A nanobody against a bacterial CoA-binding domain

The surface we are looking at belongs to a bacterial CoA-binding domain-containing protein. It is made mostly of helices and the loops that follow them, with acidic side chains set around a small hydrophobic patch. Our binder is a nanobody of 118 residues. Everything I say about its binding, structures and outcomes alike, comes from computation rather than measurement.

Here is the target: MSHSNDPAVIERLLSQRGRWAVVGLSSNTSRTAYRIAAFVRDLGHEIVPVHPKAETVHGQQGYPDLASVPGEIDVVDVFVNSELAGGVVDDAIAKGAKAVWLQLGVIDEAAAQRAEEAGLDVVMDACPAIEAPRLGLS

And here is the starting nanobody: QVQLVETGGGLVQAGGSLRLSCATSGFTGKIGIVGWYRQAPGKERELVASITSDGRIFYADSVKGRFTISRDNAKNTISLEMNSLKPDDTAVYYCNIRTGRRGRSDNWGQGTQVTVSS

A model of the two together, with the target as the first chain:
């Protein structure tokens, strides 16, 4: 019932270059998503902003939803609050993403279970900027 | 061993129709999502349509209203009905099945060519 993060999954997602759709990423520089998206890009990943306003962020074209993002997505990085996270996870599943990463404080155990049952990797209640230094990746 | 075999591709004139089928077997895990992807020469592979295990369906904007994905569990088949075909639909179409929990896997067919002439 309760999800437990797999350290090997965390290491793989952070170390293997991938395409990360960052949901909740807008041009508001005061939001954690803004800084963490830059951190993930600096690790070597491609960042795709996803937010209803579809703004360009960190020089990357934004999209209003996951369905609008062209091409395959490796990781859906979820910055929306826990009440909204389940819908984003369900969109990630339908979009065929390889993994979902629910950021620190974003918790939805039922959604995590649905994603795992659909074959996605799940990281929940964690932050790349915390995990990557611990693994020697930054 | 998991097998996915696509059939139904071919050459068709613009405005025509094709029905793709994917015969599936050998799964050890619970099927979580099934889908059709396509890849045109020189382009990245893209998701065309998918069905989750709880019945949620996705279509790419470029095919919405023209394509219909369906799944027949009794026959272990996944189908894609393609209507009002356009030259831009020309691609190799791949069936994909993802399983989760025990027996987790991400499985692809060999692909079937769809060519739409103007």
């Amino acid at each position: 019932m309760s999800h437990s993060n797999d350290p090997a999954v965390i290491e793989r997602l952070l170390s293997q270059r991938g395409r990360w759709a960052v949901v909740g990423l807008s041009s508001n520089t005061s939001r954690t998503a803004y800084r963490i998206a830059a951190f993930v890009r600096d690790l070597g990943h491609e960042i795709v902003p996803v937010h209803p306003k579809a703004e360009t962020v960190h020089g990357q074209q934004g999209y209003p939803d996951l369905a609008s993002v062209p091409g395959e997505i490796d990781v859906v990085d979820v910055f929306v609050n826990s009440e909204l996270a389940g819908g984003v996870v369900d969109d990630a599943i339908a979009k065929g993403a390889k993994a979902v990463w629910l950021q620190l404080g974003v918790i939805d155990e039922a959604a995590a279970q649905r994603a795992e049952e659909a074959g996605l990797d799940v990281v929940m209640d964690a932050c790349p900027a915390i995990e990557a230094p611990r693994l020697g990746l930054s | 061993q998991v097998q996915l075999v696509e059939t139904g591709g071919g050459l068709v004139q613009a405005g025509g129709s094709l029905r793709l089928s994917c015969a599936t077997s050998g799964f050890t895990g619970k099927i979580g999502i099934v889908g059709w992807y396509r890849q045109a020469p020189g382009k990245e592979r893209e998701l065309v349509a998918s069905i989750t295990s709880d019945g949620r369906i996705f279509y790419a904007d470029s095919v919405k209203g023209r394509f219909t994905i369906s799944r027949d569990n009794a026959k272990n088949t996944i189908s894609l009905e393609m209507n009002s075909l356009k030259p831009d639909d020309t691609a190799v179409y791949y069936c994909n099945i993802r399983t989760g929990r025990r027996g987790r896997s991400d499985n692809w067919g060999q692909g079937t060519q769809v060519t739409v002439s103007s």

Numbering runs sequentially along each chain, with no antibody scheme. At the outset, the binder's CDR2 lies against target Asp90, Asp91 and Ala94, CDR1 reaches Ile93 and Glu117, and CDR3 follows the target from Glu116 to Asp121. Each variant is compared with the best design so far, which I call the reference. Substitutions are always in the binder, and the partners I name for them are in the target.

We begin with Gly32Asn and Arg104Tyr. Gly32, in CDR1, only grazes Glu117 and Ala118, while Arg104, in CDR3, hydrogen bonds to the backbone of Gly119 and Leu120 and forms a salt bridge with Asp121. If both are introduced, binding is predicted to weaken greatly. No reliable pose emerges. Position 32 may lack room for a side chain, but the pair cannot separate that from the loss of the arginine.

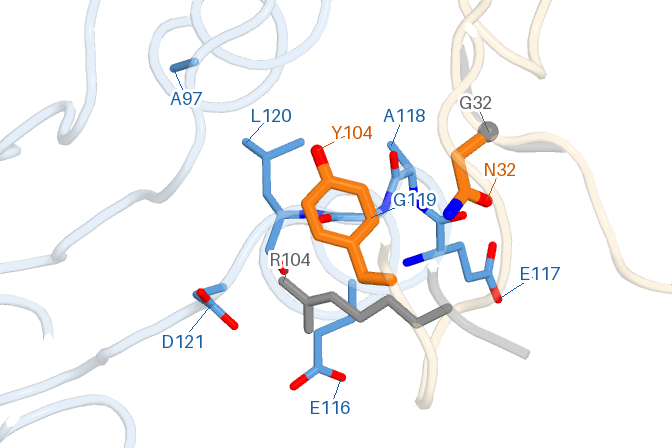
Arg104Tyr and Gly32Asn laid onto the earlier pose near target Glu117 to Asp121, with old side chains in gray, new ones in orange and target residues in blue. Here and below, any dashes link polar atoms that lie close in one sampled model; the discussion ignores those that don't recur across predictions.

Next come Phe58Tyr and Arg104Lys. Phe58, in CDR2, rests on Ala67 and Ala94, and Arg104 holds Gly119, Leu120 and Asp121. We try them, and modelled binding rises. Tyr58 keeps the ring contacts and adds packing and a hydrogen bond with Lys95. Lys104 lets go of Leu120 but keeps Gly119 and the salt bridge. The new hydroxyl may help, though either substitution could be responsible. Both enter the reference.

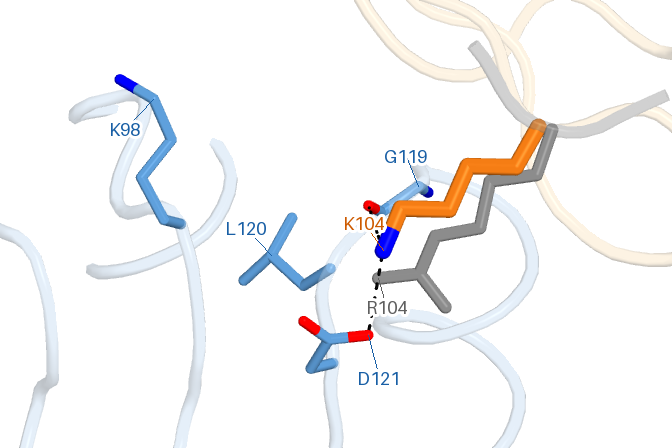
Arg104Lys beside target Gly119, Leu120 and Asp121.

Now take Arg56Tyr and Arg101Tyr. Arg56, in CDR2, forms salt bridges with Asp90 and Asp91; Arg101, in CDR3, pairs with Glu116 through both backbone and charge, and leans on Glu117. Introducing the tyrosines is expected to lower binding sharply. The complex has no dependable arrangement, plausibly because positive charge is withdrawn from both acidic patches at once.

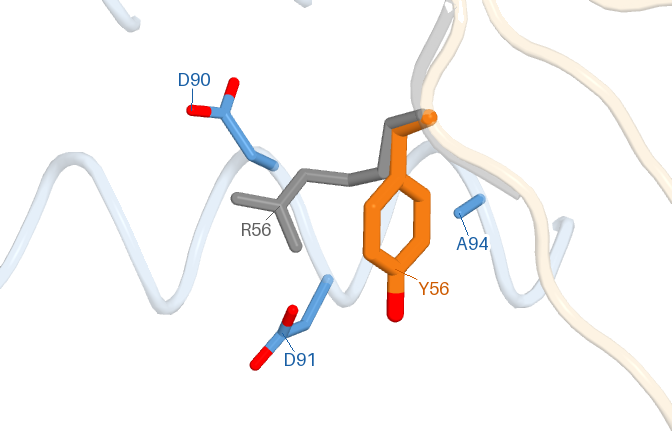
Arg56Tyr laid onto the earlier pose, by target Asp90, Asp91 and Ala94.

Consider Arg56Leu with Gly100Tyr. Arg56 sits against those same aspartates, and Gly100, in CDR3, makes a backbone-to-backbone hydrogen bond with Glu117. My read of the prediction is a large loss in affinity, and the binder cannot be placed with confidence. Leucine offers the carboxylates no partner, and a ring at 100 could crowd the backbone contact.

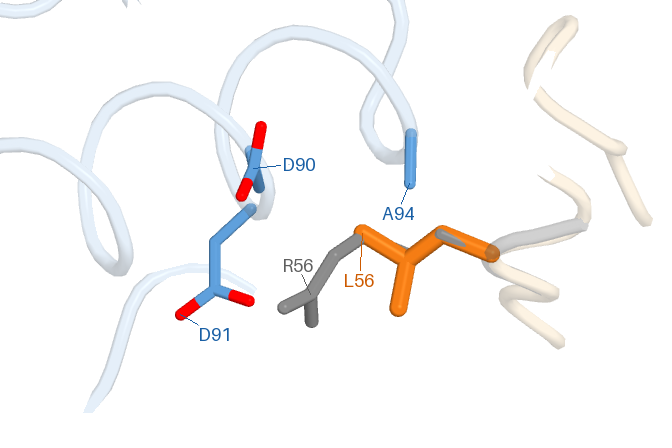
Arg56Leu laid onto the earlier pose, facing target Asp90, Asp91 and Ala94.

The next variant combines Tyr58Phe and Gly100Asn. Tyr58 hydrogen bonds to Lys95, and Gly100 to the Glu117 backbone. In this variant, the computed interaction is greatly weakened, with no settled pose. Glycine permits close approaches and unusual backbone angles, so even a modest side chain may disturb the loop, although the missing hydroxyl could contribute.

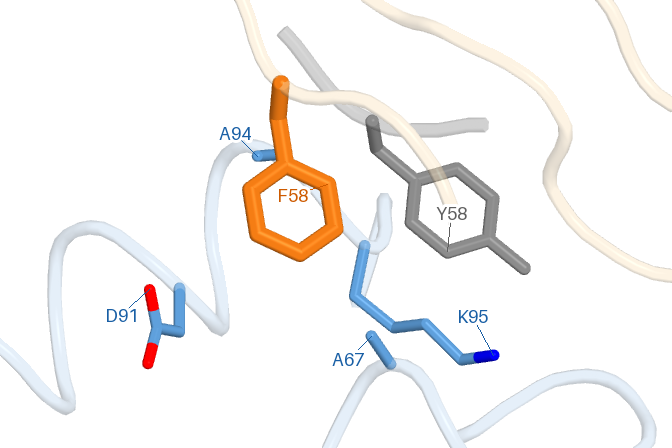
Tyr58Phe among target Ala67, Ala94 and Lys95.

We turn to Arg98Tyr and Arg101Thr, both in CDR3. Binder Arg98 hydrogen bonds to the backbone of Gly96 and Ala97, despite lying close to the target's positive Lys98; Arg101 engages Glu116 and Glu117. If these go in, predicted binding falls steeply, and the pose becomes uncertain. Arginine can donate hydrogen bonds to neighbouring carbonyls at once, which tyrosine probably cannot imitate, and the salt bridge at 101 is removed too.

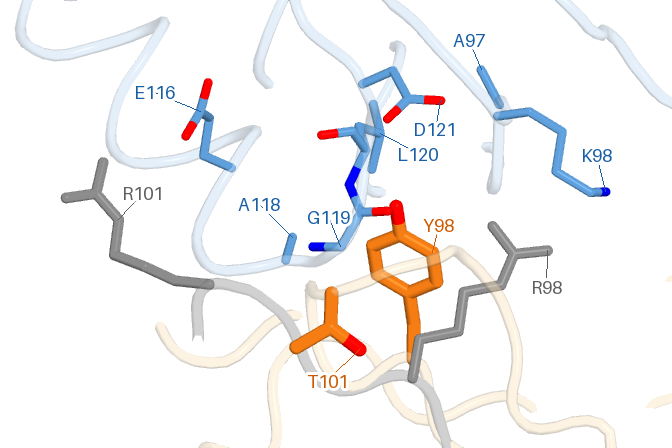
Arg98Tyr and Arg101Thr laid onto the earlier pose, near target Ala97, Lys98 and Glu116.

Then we have Lys30Val with Gly100Tyr. In this reference Lys30, in CDR1, just brushes Glu117, whose backbone Gly100 binds. We test the pair, and modelled binding drops a long way, leaving no trustworthy complex. Since Lys30 contributes little contact here, I suspect the glycine replacement more.

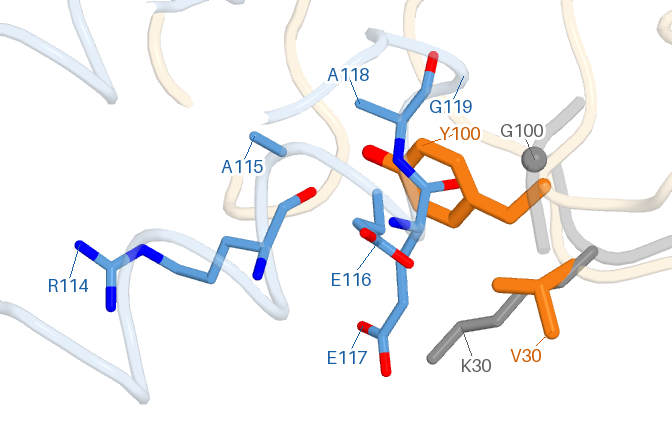
Gly100Tyr and Lys30Val laid onto the earlier pose, near target Glu116, Glu117 and Ala118.

Tyr58His comes paired with Thr99Ile. Tyr58 covers Ala67, Ala94 and Lys95, while Thr99, in CDR3, lightly touches Glu117 and Gly119. Introducing them is predicted to lower binding greatly. No convincing pose is found. The smaller, more polar histidine may cover the alanines poorly, or isoleucine may unsettle CDR3.

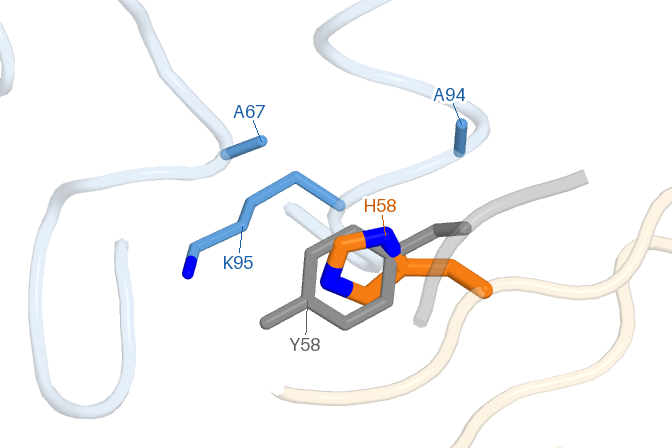
Tyr58His beside target Ala67, Ala94 and Lys95.

Now for Thr52Trp and Arg98Phe. Thr52, in CDR2, sits on Ala94, and Arg98 binds the backbone of Gly96 and Ala97. My read of the model is a heavy loss in affinity, with the binder's position unresolved. Tryptophan may be too big against the helix, and phenylalanine has no side-chain donor for the carbonyls.

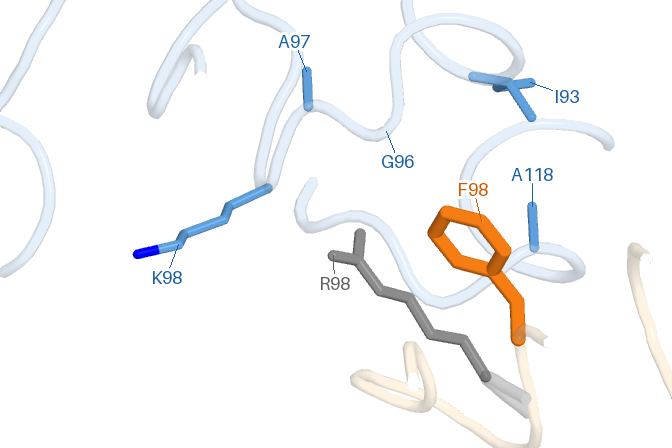
Arg98Phe near target Gly96, Ala97 and Lys98.

Here are Ile33Met and Lys104Tyr. Ile33, in CDR1, contacts Ile93 and Ala94, and Lys104 holds Gly119 and Asp121. In this variant, the predicted interaction is greatly strengthened, and both substitutions join the reference. Met33 rests on Ile93, while Tyr104 has no lasting target contact. Binder Arg98 gains packing and a backbone hydrogen bond with Ala118 and stops pressing on target Lys98; Arg101 comes off Glu117. Perhaps the loops settle into a better fit, but I cannot credit either substitution alone. The Asp121 salt bridge is evidently dispensable here, which turns suspicion for our first result toward Gly32Asn.

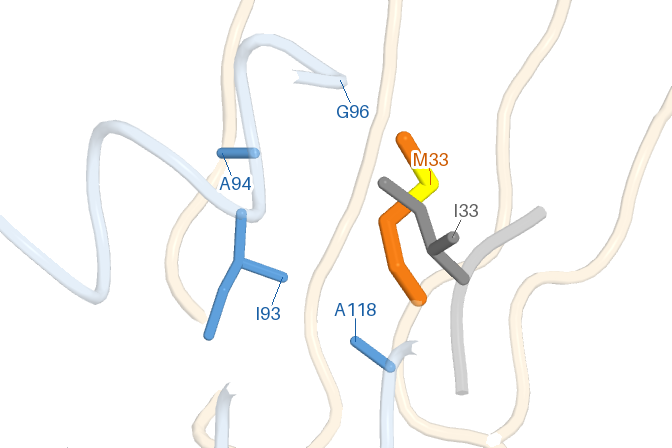
Ile33Met near target Ile93, Ala94 and Ala118.

Within CDR2, we next have Thr52Ile and Asp54Ser. Thr52 now lies on Ile93 and Ala94; Asp54 forms a salt bridge with Arg114 but sits near the like-charged Asp90. If both are introduced, binding is predicted to improve. Ile52 extends its packing to Asp90, and Ser54 hydrogen bonds to that same residue. Fuller packing and relief of repulsion together seem to outweigh the lost salt bridge. This becomes the reference.

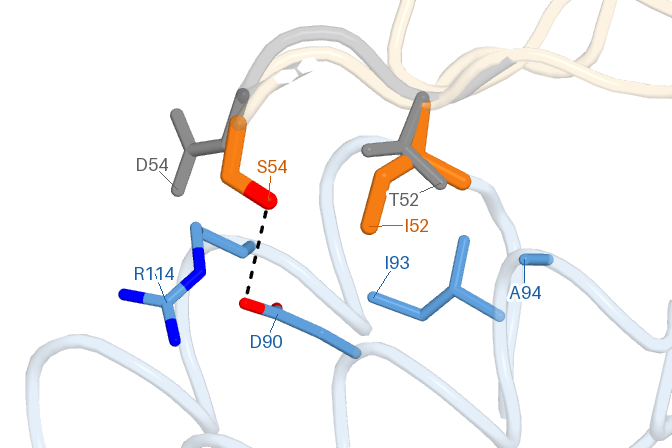
Thr52Ile and Asp54Ser by target Asp90, Ile93, Ala94 and Arg114.

Take Gly32His with Tyr58Phe. Gly32 skims Ile93, Glu117 and Ala118, and Tyr58 still bonds to Lys95. We try this, and modelled binding drops sharply, without a credible pose. As with asparagine, a side chain at 32 may not fit, though again it is not tested alone.

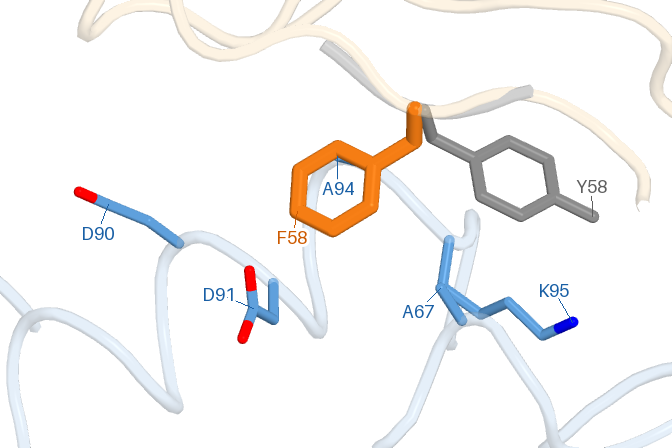
Tyr58Phe laid onto the earlier pose, near target Ala67, Ala94 and Lys95.

Tyr58Phe also comes with Thr99Ile. Tyr58 has its Lys95 bond, and Thr99 now makes a backbone-to-backbone hydrogen bond with Gly119. Introducing the pair is expected to lower binding greatly. Phe58 keeps the packing but not the hydrogen bond, Ile99 merely grazes Glu117, and binder Lys30 no longer packs against that glutamate. The lost backbone bond suggests that isoleucine shifts CDR3.

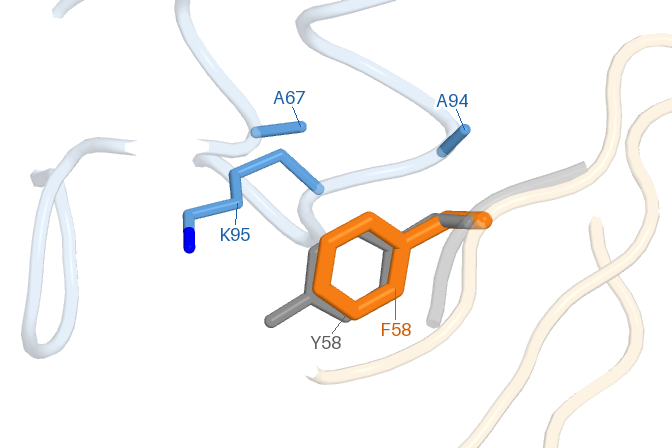
Tyr58Phe against target Ala67, Ala94 and Lys95.

Another variant joins Tyr58Phe to Arg101Ser. Tyr58 is placed as before, and Arg101 by now has no persistent partner. My read of the prediction is a plain loss in affinity. Phe58 packs as before and Ser101 finds no steady contact. The Lys95 bond is gone, and losing positive charge near the target's glutamates may also matter, though the contacts do not show it.

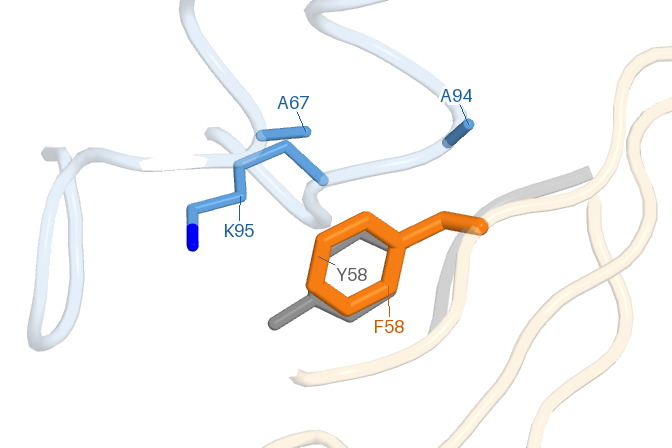
Tyr58Phe with target Ala67, Ala94 and Lys95.

Now consider Ile57Thr with Tyr58Phe. Ile57, in CDR2, has no regular contact, while Tyr58 packs and hydrogen bonds as before. In this variant, the computed interaction is about the same, and the reference stands. Thr57 brushes Ala94, Phe58 retains its packing, and binder Ser54 loses its bond to Asp90. Unless threonine is compensating, the hydroxyl at 58 matters little, so the losses seen with Tyr58Phe probably owe more to its companions.

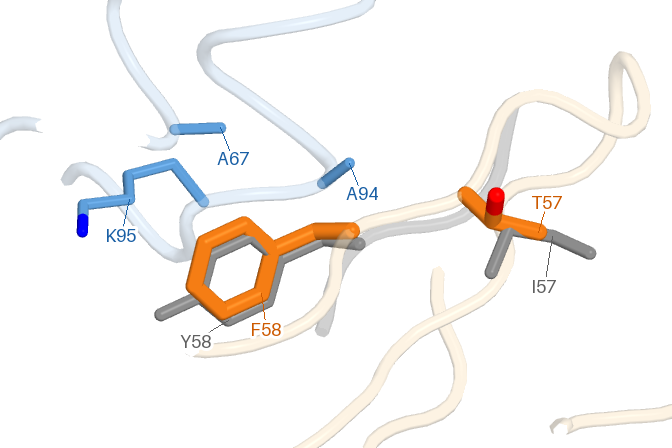
Tyr58Phe and Ile57Thr near target Ala67, Ala94 and Lys95.

We move to Ile52Lys and Gly100Lys. Ile52 lies across Asp90, Ile93 and Ala94, and Gly100 holds the Glu117 backbone. If the lysines are introduced, predicted binding weakens greatly, and no pose is well supported. Acidic neighbours are apparently not enough: one lysine puts charge on a hydrophobic patch, and the other replaces a closely placed glycine.

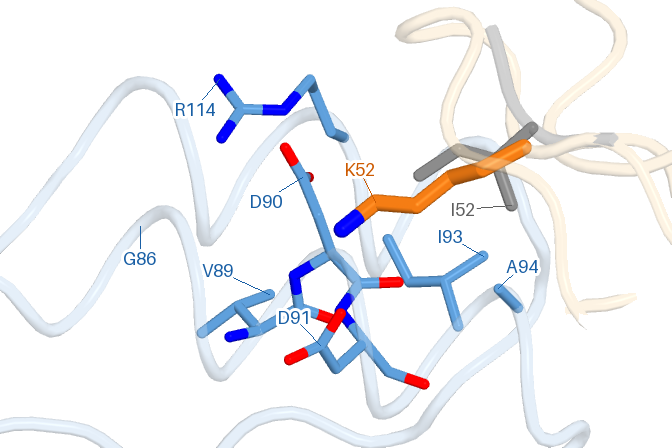
Ile52Lys laid onto the earlier pose, by target Asp90, Ile93 and Ala94.

Next are Tyr58Ile and Arg98Leu. Tyr58 spans Ala67, Ala94 and Lys95, and Arg98 bonds to the backbone of Gly96, Ala97 and Ala118. We test them, and modelled binding drops steeply, with no clear docking arrangement. Leucine cannot supply those hydrogen bonds, and a branched side chain may be a poor stand-in for the flat ring.

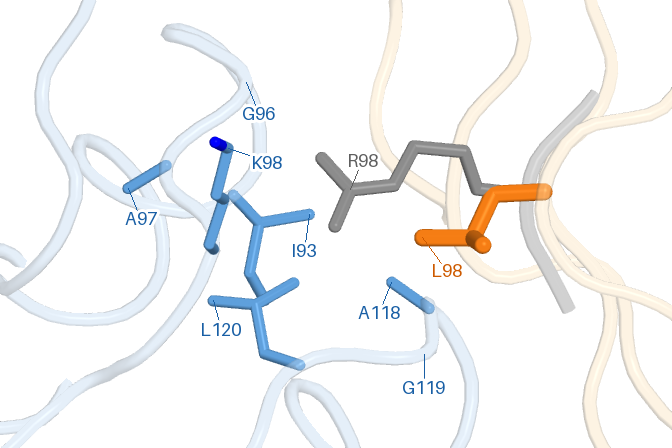
Arg98Leu laid onto the earlier pose, near target Gly96, Ala97 and Ala118.

Then come Ser50Asn and Tyr58Asp, both in CDR2. Ser50 hydrogen bonds to the backbone of Ala94, on which Tyr58 also rests. Introducing these is predicted to lower binding greatly, and the pose is again unreliable. Asparagine may be too long for the serine's place, while aspartate trades the ring for a charge beside the alanines.

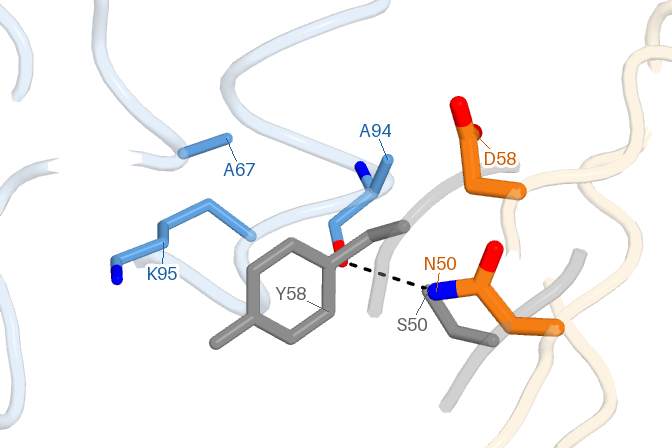
Tyr58Asp and Ser50Asn near target Ala67, Ala94 and Lys95.

The best design overall carries Ile33Met, Thr52Ile, Asp54Ser, Phe58Tyr and Arg104Tyr. It has a confidently modelled interface and is predicted to bind far better than the start.

Its sequence is: QVQLVETGGGLVQAGGSLRLSCATSGFTGKIGMVGWYRQAPGKERELVASIISSGRIYYADSVKGRFTISRDNAKNTISLEMNSLKPDDTAVYYCNIRTGRRGYSDNWGQGTQVTVSS

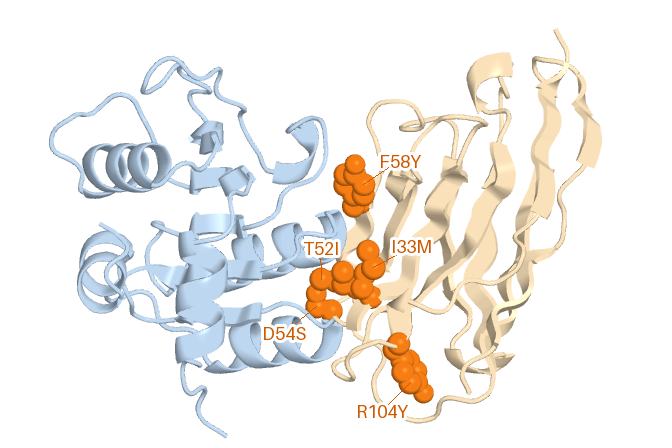
The whole final complex, with the target in pale blue, the binder in pale orange and side chains that differ from the start as orange spheres.

So what does this target want? Remembering that the substitutions all come in pairs, the predictions favor hydrophobic cover for target Ile93 and Ala94, supplied by binder Met33 and Ile52, and an aromatic ring, tyrosine or phenylalanine, at 58 over target Ala67, Ala94 and Lys95. They favor small hydrogen-bonding side chains at binder 50 and 54, and positive charge toward the acidic patches, with binder Arg56 meeting Asp91 and Lys30 meeting Glu117. In CDR3, they favor Arg98 for the target backbone at Gly96, Ala97 and Ala118, with Thr99 and Gly100 pairing backbone to backbone against Gly119 and Glu117. Binder Arg101 seems worth keeping, while position 104 needs no salt bridge.

The predictions argue against adding side chains at binder Gly32 or Gly100, replacing Arg56 or Arg98 with uncharged residues, putting isoleucine at 99, placing tryptophan or lysine at 52, or giving up the six-membered ring at 58.